# Reshaping a minibinder against SecB, swap by swap

On the protein-export protein SecB from Thalassospira, two helical stretches form a surface where charged side chains mingle with leucine, proline and phenylalanine. A 75-residue, three-helix minibinder covers this patch.

Target sequence: MADENTTGAEGAAEQQQQPAANPITIHTQYIKDLSFENPNAPESVALQQQPKINIDVDVEARTTQDQKLHEVTIKINVKADVADKVAFIAELQYGAVVTLNVSDEHRLPVLMIEVPRLLFPYVRKIIADLTADGGFPPLMMQQIDFADLFRKKFAKKMEGQPAGNA

Starting binder: QSFKEWVKSRAREYVEEILEILKRKGGNNEKAIKIAKEALKYIKLLLENVSKYSREEAMMILQFLRAMINEIEAQ

The two are predicted to dock like this:
Amino acid sequence: MADENTTGAEGAAEQQQQPAANPITIHTQYIKDLSFENPNAPESVALQQQPKINIDVDVEARTTQDQKLHEVTIKINVKADVADKVAFIAELQYGAVVTLNVSDEHRLPVLMIEVPRLLFPYVRKIIADLTADGGFPPLMMQQIDFADLFRKKFAKKMEGQPAGNA
Amino acid sequence: QSFKEWVKSRAREYVEEILEILKRKGGNNEKAIKIAKEALKYIKLLLENVSKYSREEAMMILQFLRAMINEIEAQ
């Protein structure tokens, strides 16, 4: 969008919103790991029945060596079965390097929830393309509730961790 | 010591924030209420055990609570 008509024509823009500092800057994105297995080809490709799809999703975040940057990784594991035989297995680890401009209390929520939301369209496309290239109908992943994922992951950590024992 | 008092103060502010959000949403948002009850449970746990948590553990719990509060707001 050309801001020149809204900002450069000051009298025409009734309200000009000053840019807030971006809370998230994504510097780069990349595939860290990608695999596809079709161990029962060619028979698996000719199957007419819909496979039973099991998808596991995980998110990890870490601070990089220079301590300024965070890497967020979405991990996807897909297993498709037909009649108790493997149709395909797909694995993806998709990463991004980000910087944050948020208060300390927001850092982990942003890394574990907001950044994965921003990355997910790319993950969805990669998985769809990978399964299509594998000879199957493209797997279009549904929307992921990353807030719920983080809440459940943290709850499990709290149940397994005695207070005050480090 | 001032860190522990700061954590207690933030936790109490989070209770107030949760209650304000629920007030704005009205009393019939069942999902918001469920998440709020869970958040209040972790706030109680934090307040009861603040002396036992390391600085890193307390900050992680506060960040988790921030995520839950944002989720309540989004309902």

Every structure and every effect on binding described here is computed, with nothing measured at the bench.

The binder's third helix supplies most of the starting interface. Its Gln63 hydrogen-bonds to the backbone of SecB's Leu108, Ala67 sits against SecB's Pro109 and Phe150, and Met60 and Phe64 meet SecB's Phe154.

Each round applies the swaps in its heading to the working design, the best binder so far. Swapped residues always belong to the binder, and residues numbered above 75 always belong to SecB.

## Round 1: Arg10 to Gln, Glu38 to Met, Phe64 to Met

Predicted affinity decreases, so the starting binder stays. Arg10 on the first helix loses its salt bridge to Glu105, and Glu38 on the second loses its bridge to Arg151. Met64 keeps the old ring's partners and adds Phe150, apparently too little to compensate.

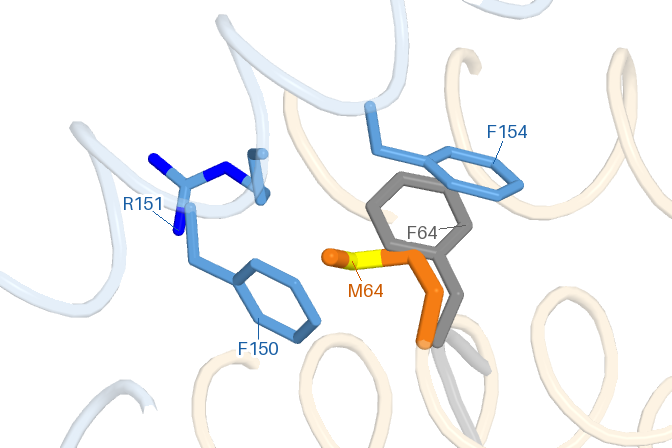
Phe64 to Met beside SecB's Phe150, Arg151 and Phe154, with the old side chain gray, the new one orange and target residues blue. These views use one predicted model apiece and draw its polar contacts as dashes; the text counts only contacts that most of the models share.

## Round 2: Tyr14 to Phe

This variant ranks higher and becomes the working design. Removing the hydroxyl from this first-helix ring replaces a hydrogen bond to Glu105 with packing against it, while the binder's Arg66 gains a salt bridge there. The glutamate may be better served without the hydroxyl nearby.

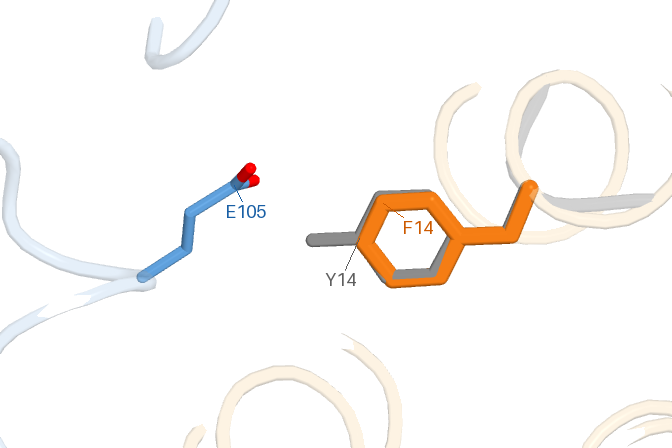
Tyr14 to Phe beside SecB's Glu105, with the old binder laid onto the new pose.

## Round 3: Phe14 to Leu, Met59 to Ile, Glu71 to Lys

Predicted affinity falls sharply, and the swaps are dropped. Phe14 had rested on Glu105 and Met59 on Asp104, while Glu71 paired with Arg151. The variant cannot be placed reliably, but repulsion between Lys71 and that arginine is a plausible contributor.

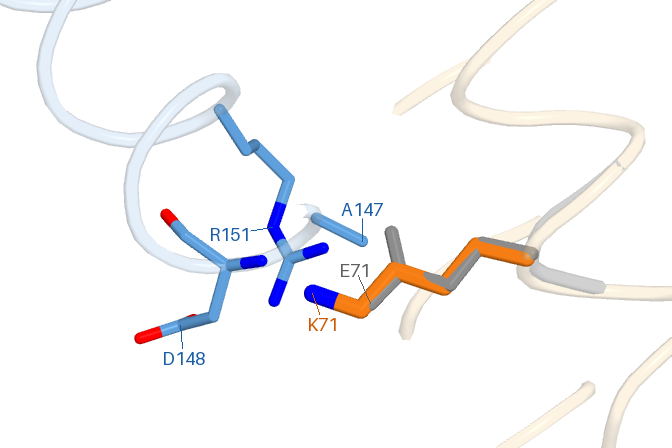
Glu71 to Lys, overlaid on the earlier pose near SecB's Ala147, Asp148 and Arg151.

## Round 4: Arg10 to Asn, Arg55 to Tyr

The pair ranks far lower, with no dependable binding geometry. Arg55, on the third helix, had no stable partner, whereas Arg10 bridged to Glu105. Short, neutral asparagine cannot replace that charge, making it the likelier culprit.

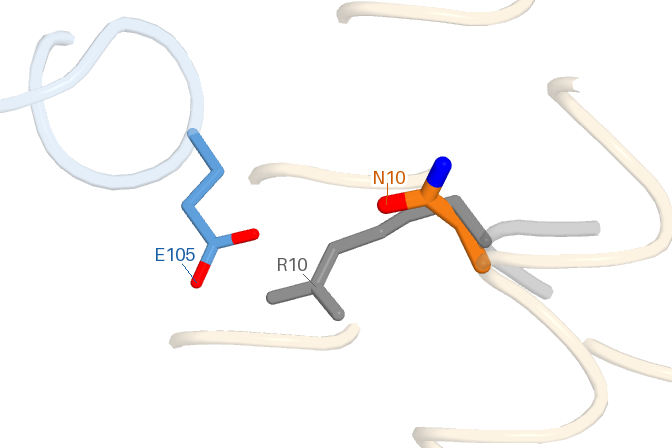
Arg10 to Asn near SecB's Glu105.

## Round 5: Glu38 to Gln, Tyr53 to Leu, Glu57 to Tyr

This design is expected to be a much weaker binder. Gln38 gives up the Arg151 salt bridge, and loop position 53 lets go of Met158 and Ala163. Tyr57 picks up packing on Met158 and Gln161, but Gln63 slips off Pro109, perhaps trading central contact for peripheral contact.

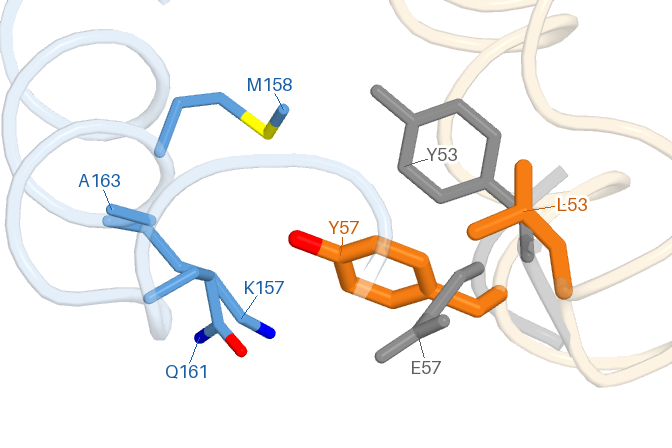
Tyr53 to Leu and Glu57 to Tyr with SecB's Lys157, Met158, Gln161 and Ala163.

## Round 6: Arg55 to Ile

The swap ranks lower and is set aside. Neither side chain holds on to SecB, so direct contacts do not explain the result. Elsewhere, the binder's Phe14, Tyr53 and Met59 each lose packing, suggesting an indirect shift.

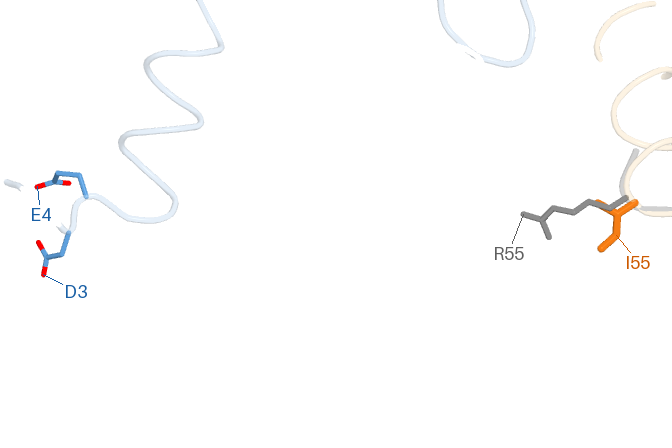
Arg55 to Ile with SecB's Asp3 and Glu4.

## Round 7: Glu57 to Thr, Gln63 to Lys, Met68 to Glu

Predicted affinity decreases steeply, and the binder's placement becomes uncertain. Glu57 and Met68 only grazed SecB, but Gln63 nestled among Glu105, Leu108 and Pro109. Lysine probably cannot reproduce the amide's fit and backbone hydrogen bond.

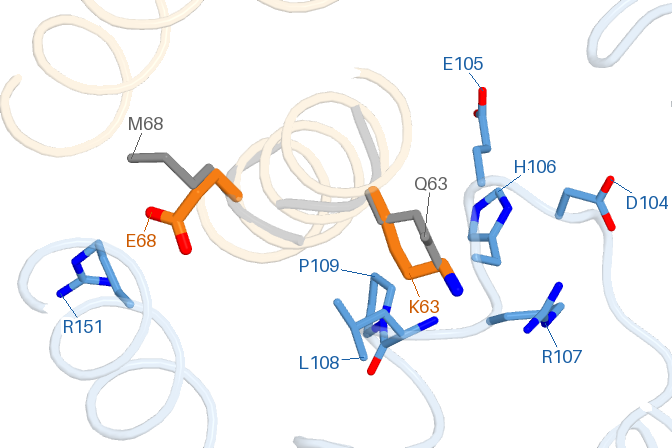
Gln63 to Lys and Met68 to Glu, overlaid on the earlier pose by SecB's Asp104 through Pro109 and Arg151.

## Round 8: Arg66 to Tyr, Glu71 to Lys

A far weaker binder is predicted, and no convincing complex emerges. Arg66 had paired with Glu105 and Glu71 with Arg151, linking the third helix to both sides of the patch. Tyrosine removes one charge and lysine reverses the other, so suspicion again falls partly on Lys71.

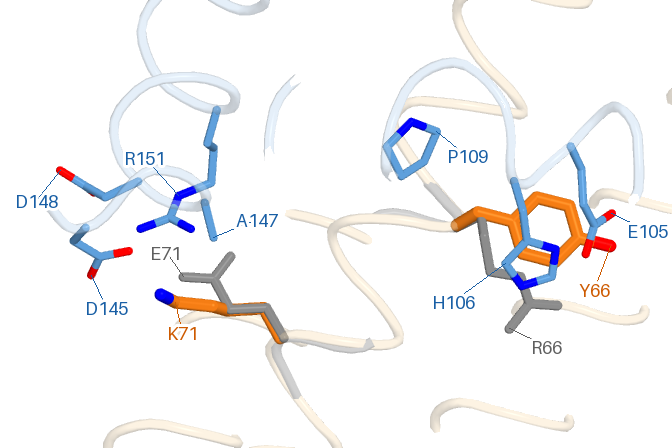
Arg66 to Tyr and Glu71 to Lys, overlaid on the earlier pose near SecB's Glu105, His106 and Arg151.

## Round 9: Ile61 to Arg, Ala67 to Trp, Met68 to Trp

These swaps rank far lower and leave the docking unresolved. Ile61 had lain against Phe154 and Met158, greasy company for an arginine, and Met68 had brushed Arg151. Tryptophan probably overfills the space by Pro109 and Phe150 where Ala67 fitted.

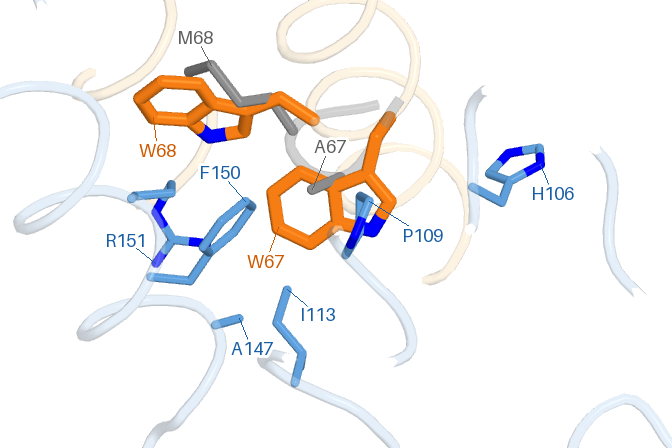
Ala67 to Trp and Met68 to Trp near SecB's Pro109, Ile113, Phe150 and Arg151.

## Round 10: Arg66 to Thr

Predicted affinity is essentially unchanged, and the working design keeps arginine. Threonine still touches Glu105 and His106 but loses Pro109 and the salt bridge, while Arg10 replaces Phe14 in packing against Glu105. The bridge from position 66 therefore looks dispensable.

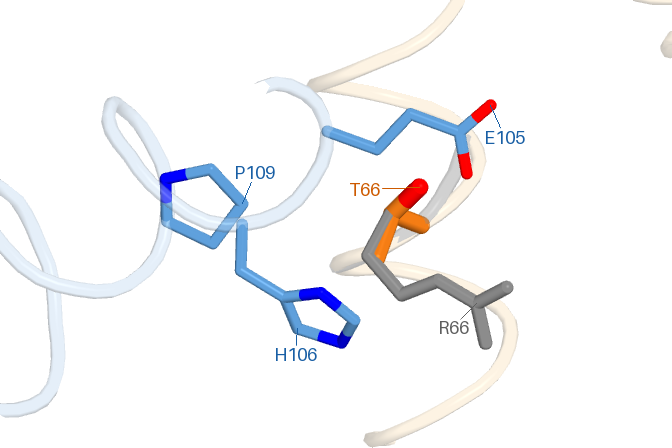
Arg66 to Thr beside SecB's Glu105, His106 and Pro109.

## Round 11: Arg10 to Ile, Lys52 to Ile

The variant is expected to bind much more weakly, and its orientation is unclear. Lys52, ending the second helix, only skimmed Gly164. Losing the attraction between Arg10 and Glu105 seems the larger sacrifice.

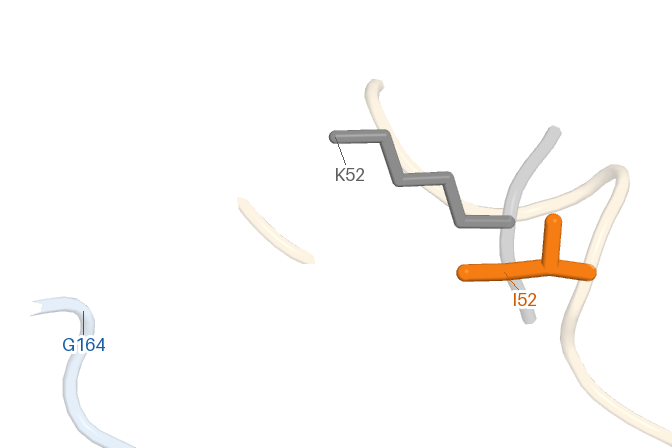
Lys52 to Ile near SecB's Gly164.

## Round 12: Arg10 to Gly, Glu57 to Asn

This combination ranks far below the working design and yields no trustworthy pose. Glu57 had little contact with Gln161 to lose. Glycine, however, removes the Arg10 bridge to Glu105 and may also loosen the first helix.

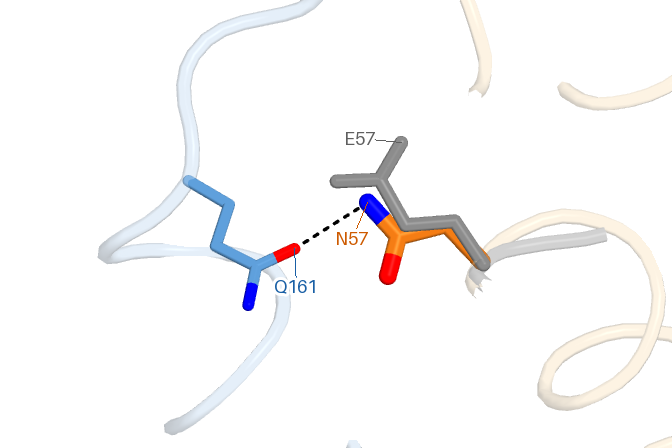
Glu57 to Asn near SecB's Gln161.

## Round 13: Met60 to Glu, Phe64 to Gln

Predicted affinity increases greatly, and both third-helix swaps enter the working design. Met60 had leaned on Phe154 and Lys157. Glu60 keeps the phenylalanine contact and forms a salt bridge with the lysine. Gln64 stays against Phe150 and Phe154 but leaves Arg151, which the binder's Ile35 now meets.

Both new side chains offer a short hydrocarbon stem with a polar tip, which plausibly suits aromatic rings bordered by charges. Because they arrive together, neither earns the credit alone.

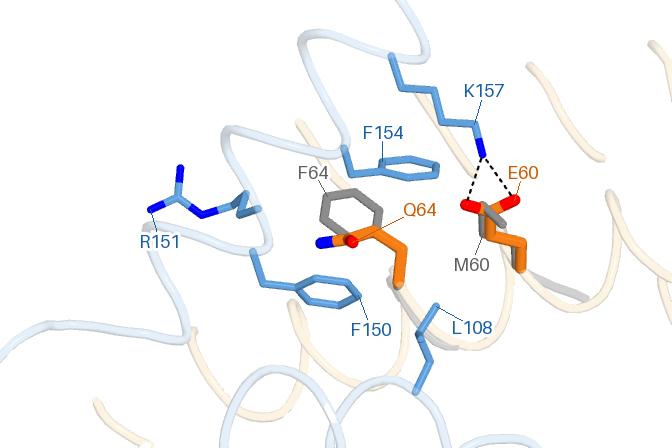
Met60 to Glu and Phe64 to Gln among SecB's Leu108, Phe150, Arg151, Phe154 and Lys157.

## Round 14: Glu38 to Ser, Met59 to Asn, Glu60 to Ser

A large drop in predicted affinity follows, with no reliable model of the complex. Serines cannot maintain the bridges from Glu38 to Arg151 and Glu60 to Lys157, and asparagine offers Asp104 less packing surface than Met59 did. These costs cannot be separated.

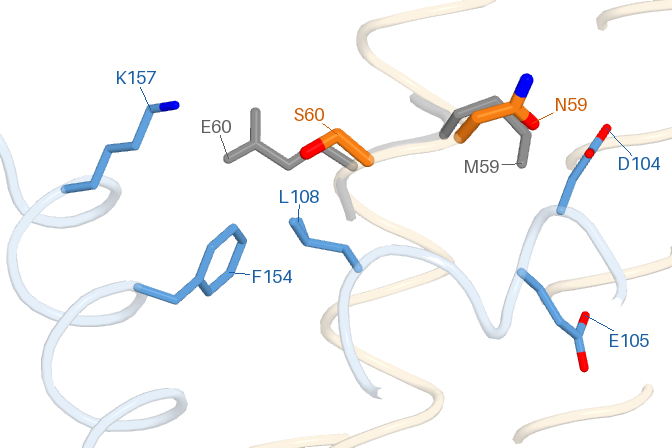
Met59 to Asn and Glu60 to Ser, overlaid on the earlier pose near SecB's Asp104, Phe154 and Lys157.

## Round 15: Ile21 to Ala, Glu38 to Asp, Ile43 to Val

The trio ranks higher and is carried forward. Positions 21 and 43, on the first and second helices, have no lasting target contact before or after. The shorter Asp38 loses Arg151, Tyr42 leaves Met158, and Lys31 approaches the like-charged Arg151. These contacts do not explain the gain, though they suggest the bridge from position 38 is optional.

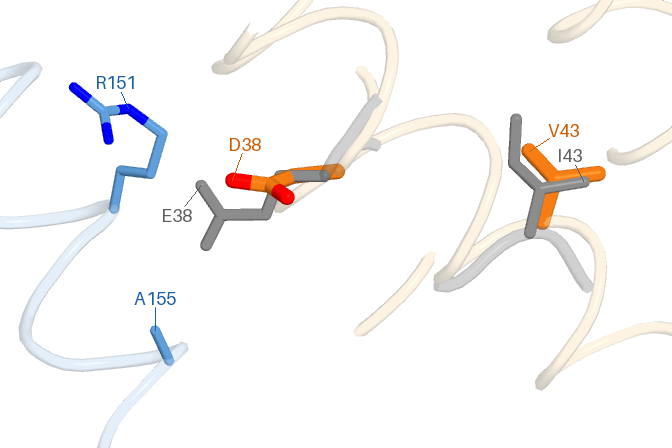
Glu38 to Asp and Ile43 to Val with SecB's Arg151 and Ala155.

## Round 16: Leu45 to Val, Asn49 to Phe

Predicted affinity decreases with these second-helix swaps. Position 45 exchanges a faint touch on Met158 for one on Ala163, and position 49 engages SecB in neither form. The interface offers no clear cause, though valine's poorer fit to helices might matter.

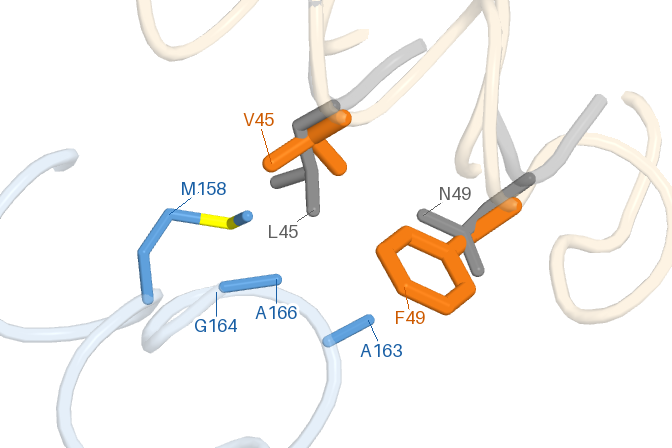
Leu45 to Val and Asn49 to Phe with SecB's Met158, Ala163, Gly164 and Ala166.

## Round 17: Phe14 to Asn, Tyr53 to Phe, Met59 to Asp

The result ranks far lower. Position 14 loses its light contact with Glu105, as does position 53 with Met158, and position 59 no longer rests on Asp104. An aspartate facing that acidic residue is probably repelled.

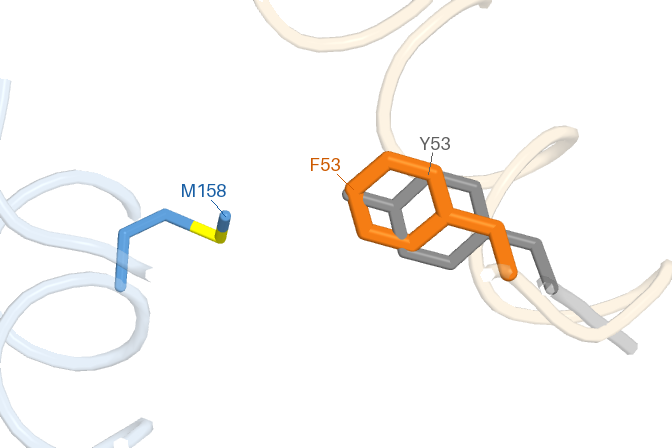
Tyr53 to Phe near SecB's Met158.

## Round 18: Arg10 to His, Glu60 to Tyr, Gln63 to Asn

Much weaker binding is expected, and the binder finds no well-defined seat. Histidine and tyrosine are poor substitutes in the salt bridges to Glu105 and Lys157. Asparagine, a carbon shorter than glutamine, may not reach the Leu108 backbone.

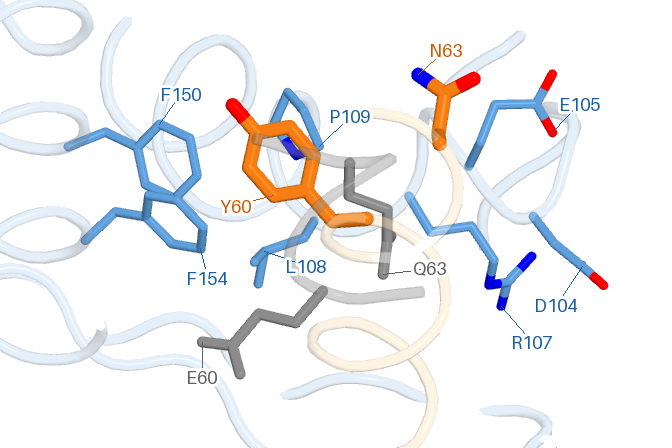
Glu60 to Tyr and Gln63 to Asn near SecB's Glu105, Leu108, Pro109 and Phe154.

## The final design

The working design from round 15 is the best overall and ranks far above the start. It carries Tyr14 to Phe, Ile21 to Ala, Glu38 to Asp, Ile43 to Val, Met60 to Glu and Phe64 to Gln, and its interface is predicted with confidence.

Final binder: QSFKEWVKSRAREFVEEILEALKRKGGNNEKAIKIAKDALKYVKLLLENVSKYSREEAMEILQQLRAMINEIEAQ

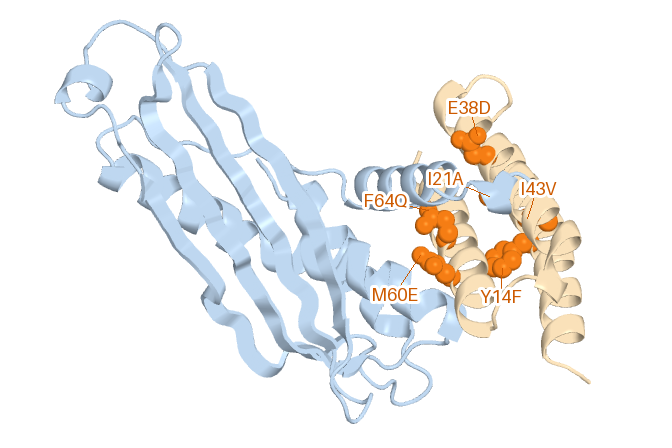
The final complex, with SecB pale blue, the binder pale orange and side chains that differ from the start as orange spheres.

## What SecB wants from a binder

The predictions favor a third helix with glutamine at 63 to reach the Leu108 backbone, a small alanine at 67 against Pro109 and Phe150, and methionine at 59 against Asp104. Around SecB's Phe154, they prefer Glu60 and Gln64 together over the original hydrophobic pair. On the first helix, phenylalanine is favored over tyrosine at 14.

Complementary charges frame this center: the binder's Arg10 meets Glu105, Glu60 meets Lys157, and Glu71 meets Arg151. Every variant lacking Arg10 ranks lower, although each carries other swaps too. Some bridges matter less, since threonine is tolerated at 66 and the final design does without one at 38.

The predictions argue against removing Arg10, placing lysine at 63 or 71, crowding position 67, or facing Asp104 with an acid at 59. Those warnings all come from combined swaps, so each remains an inference about what this surface accepts.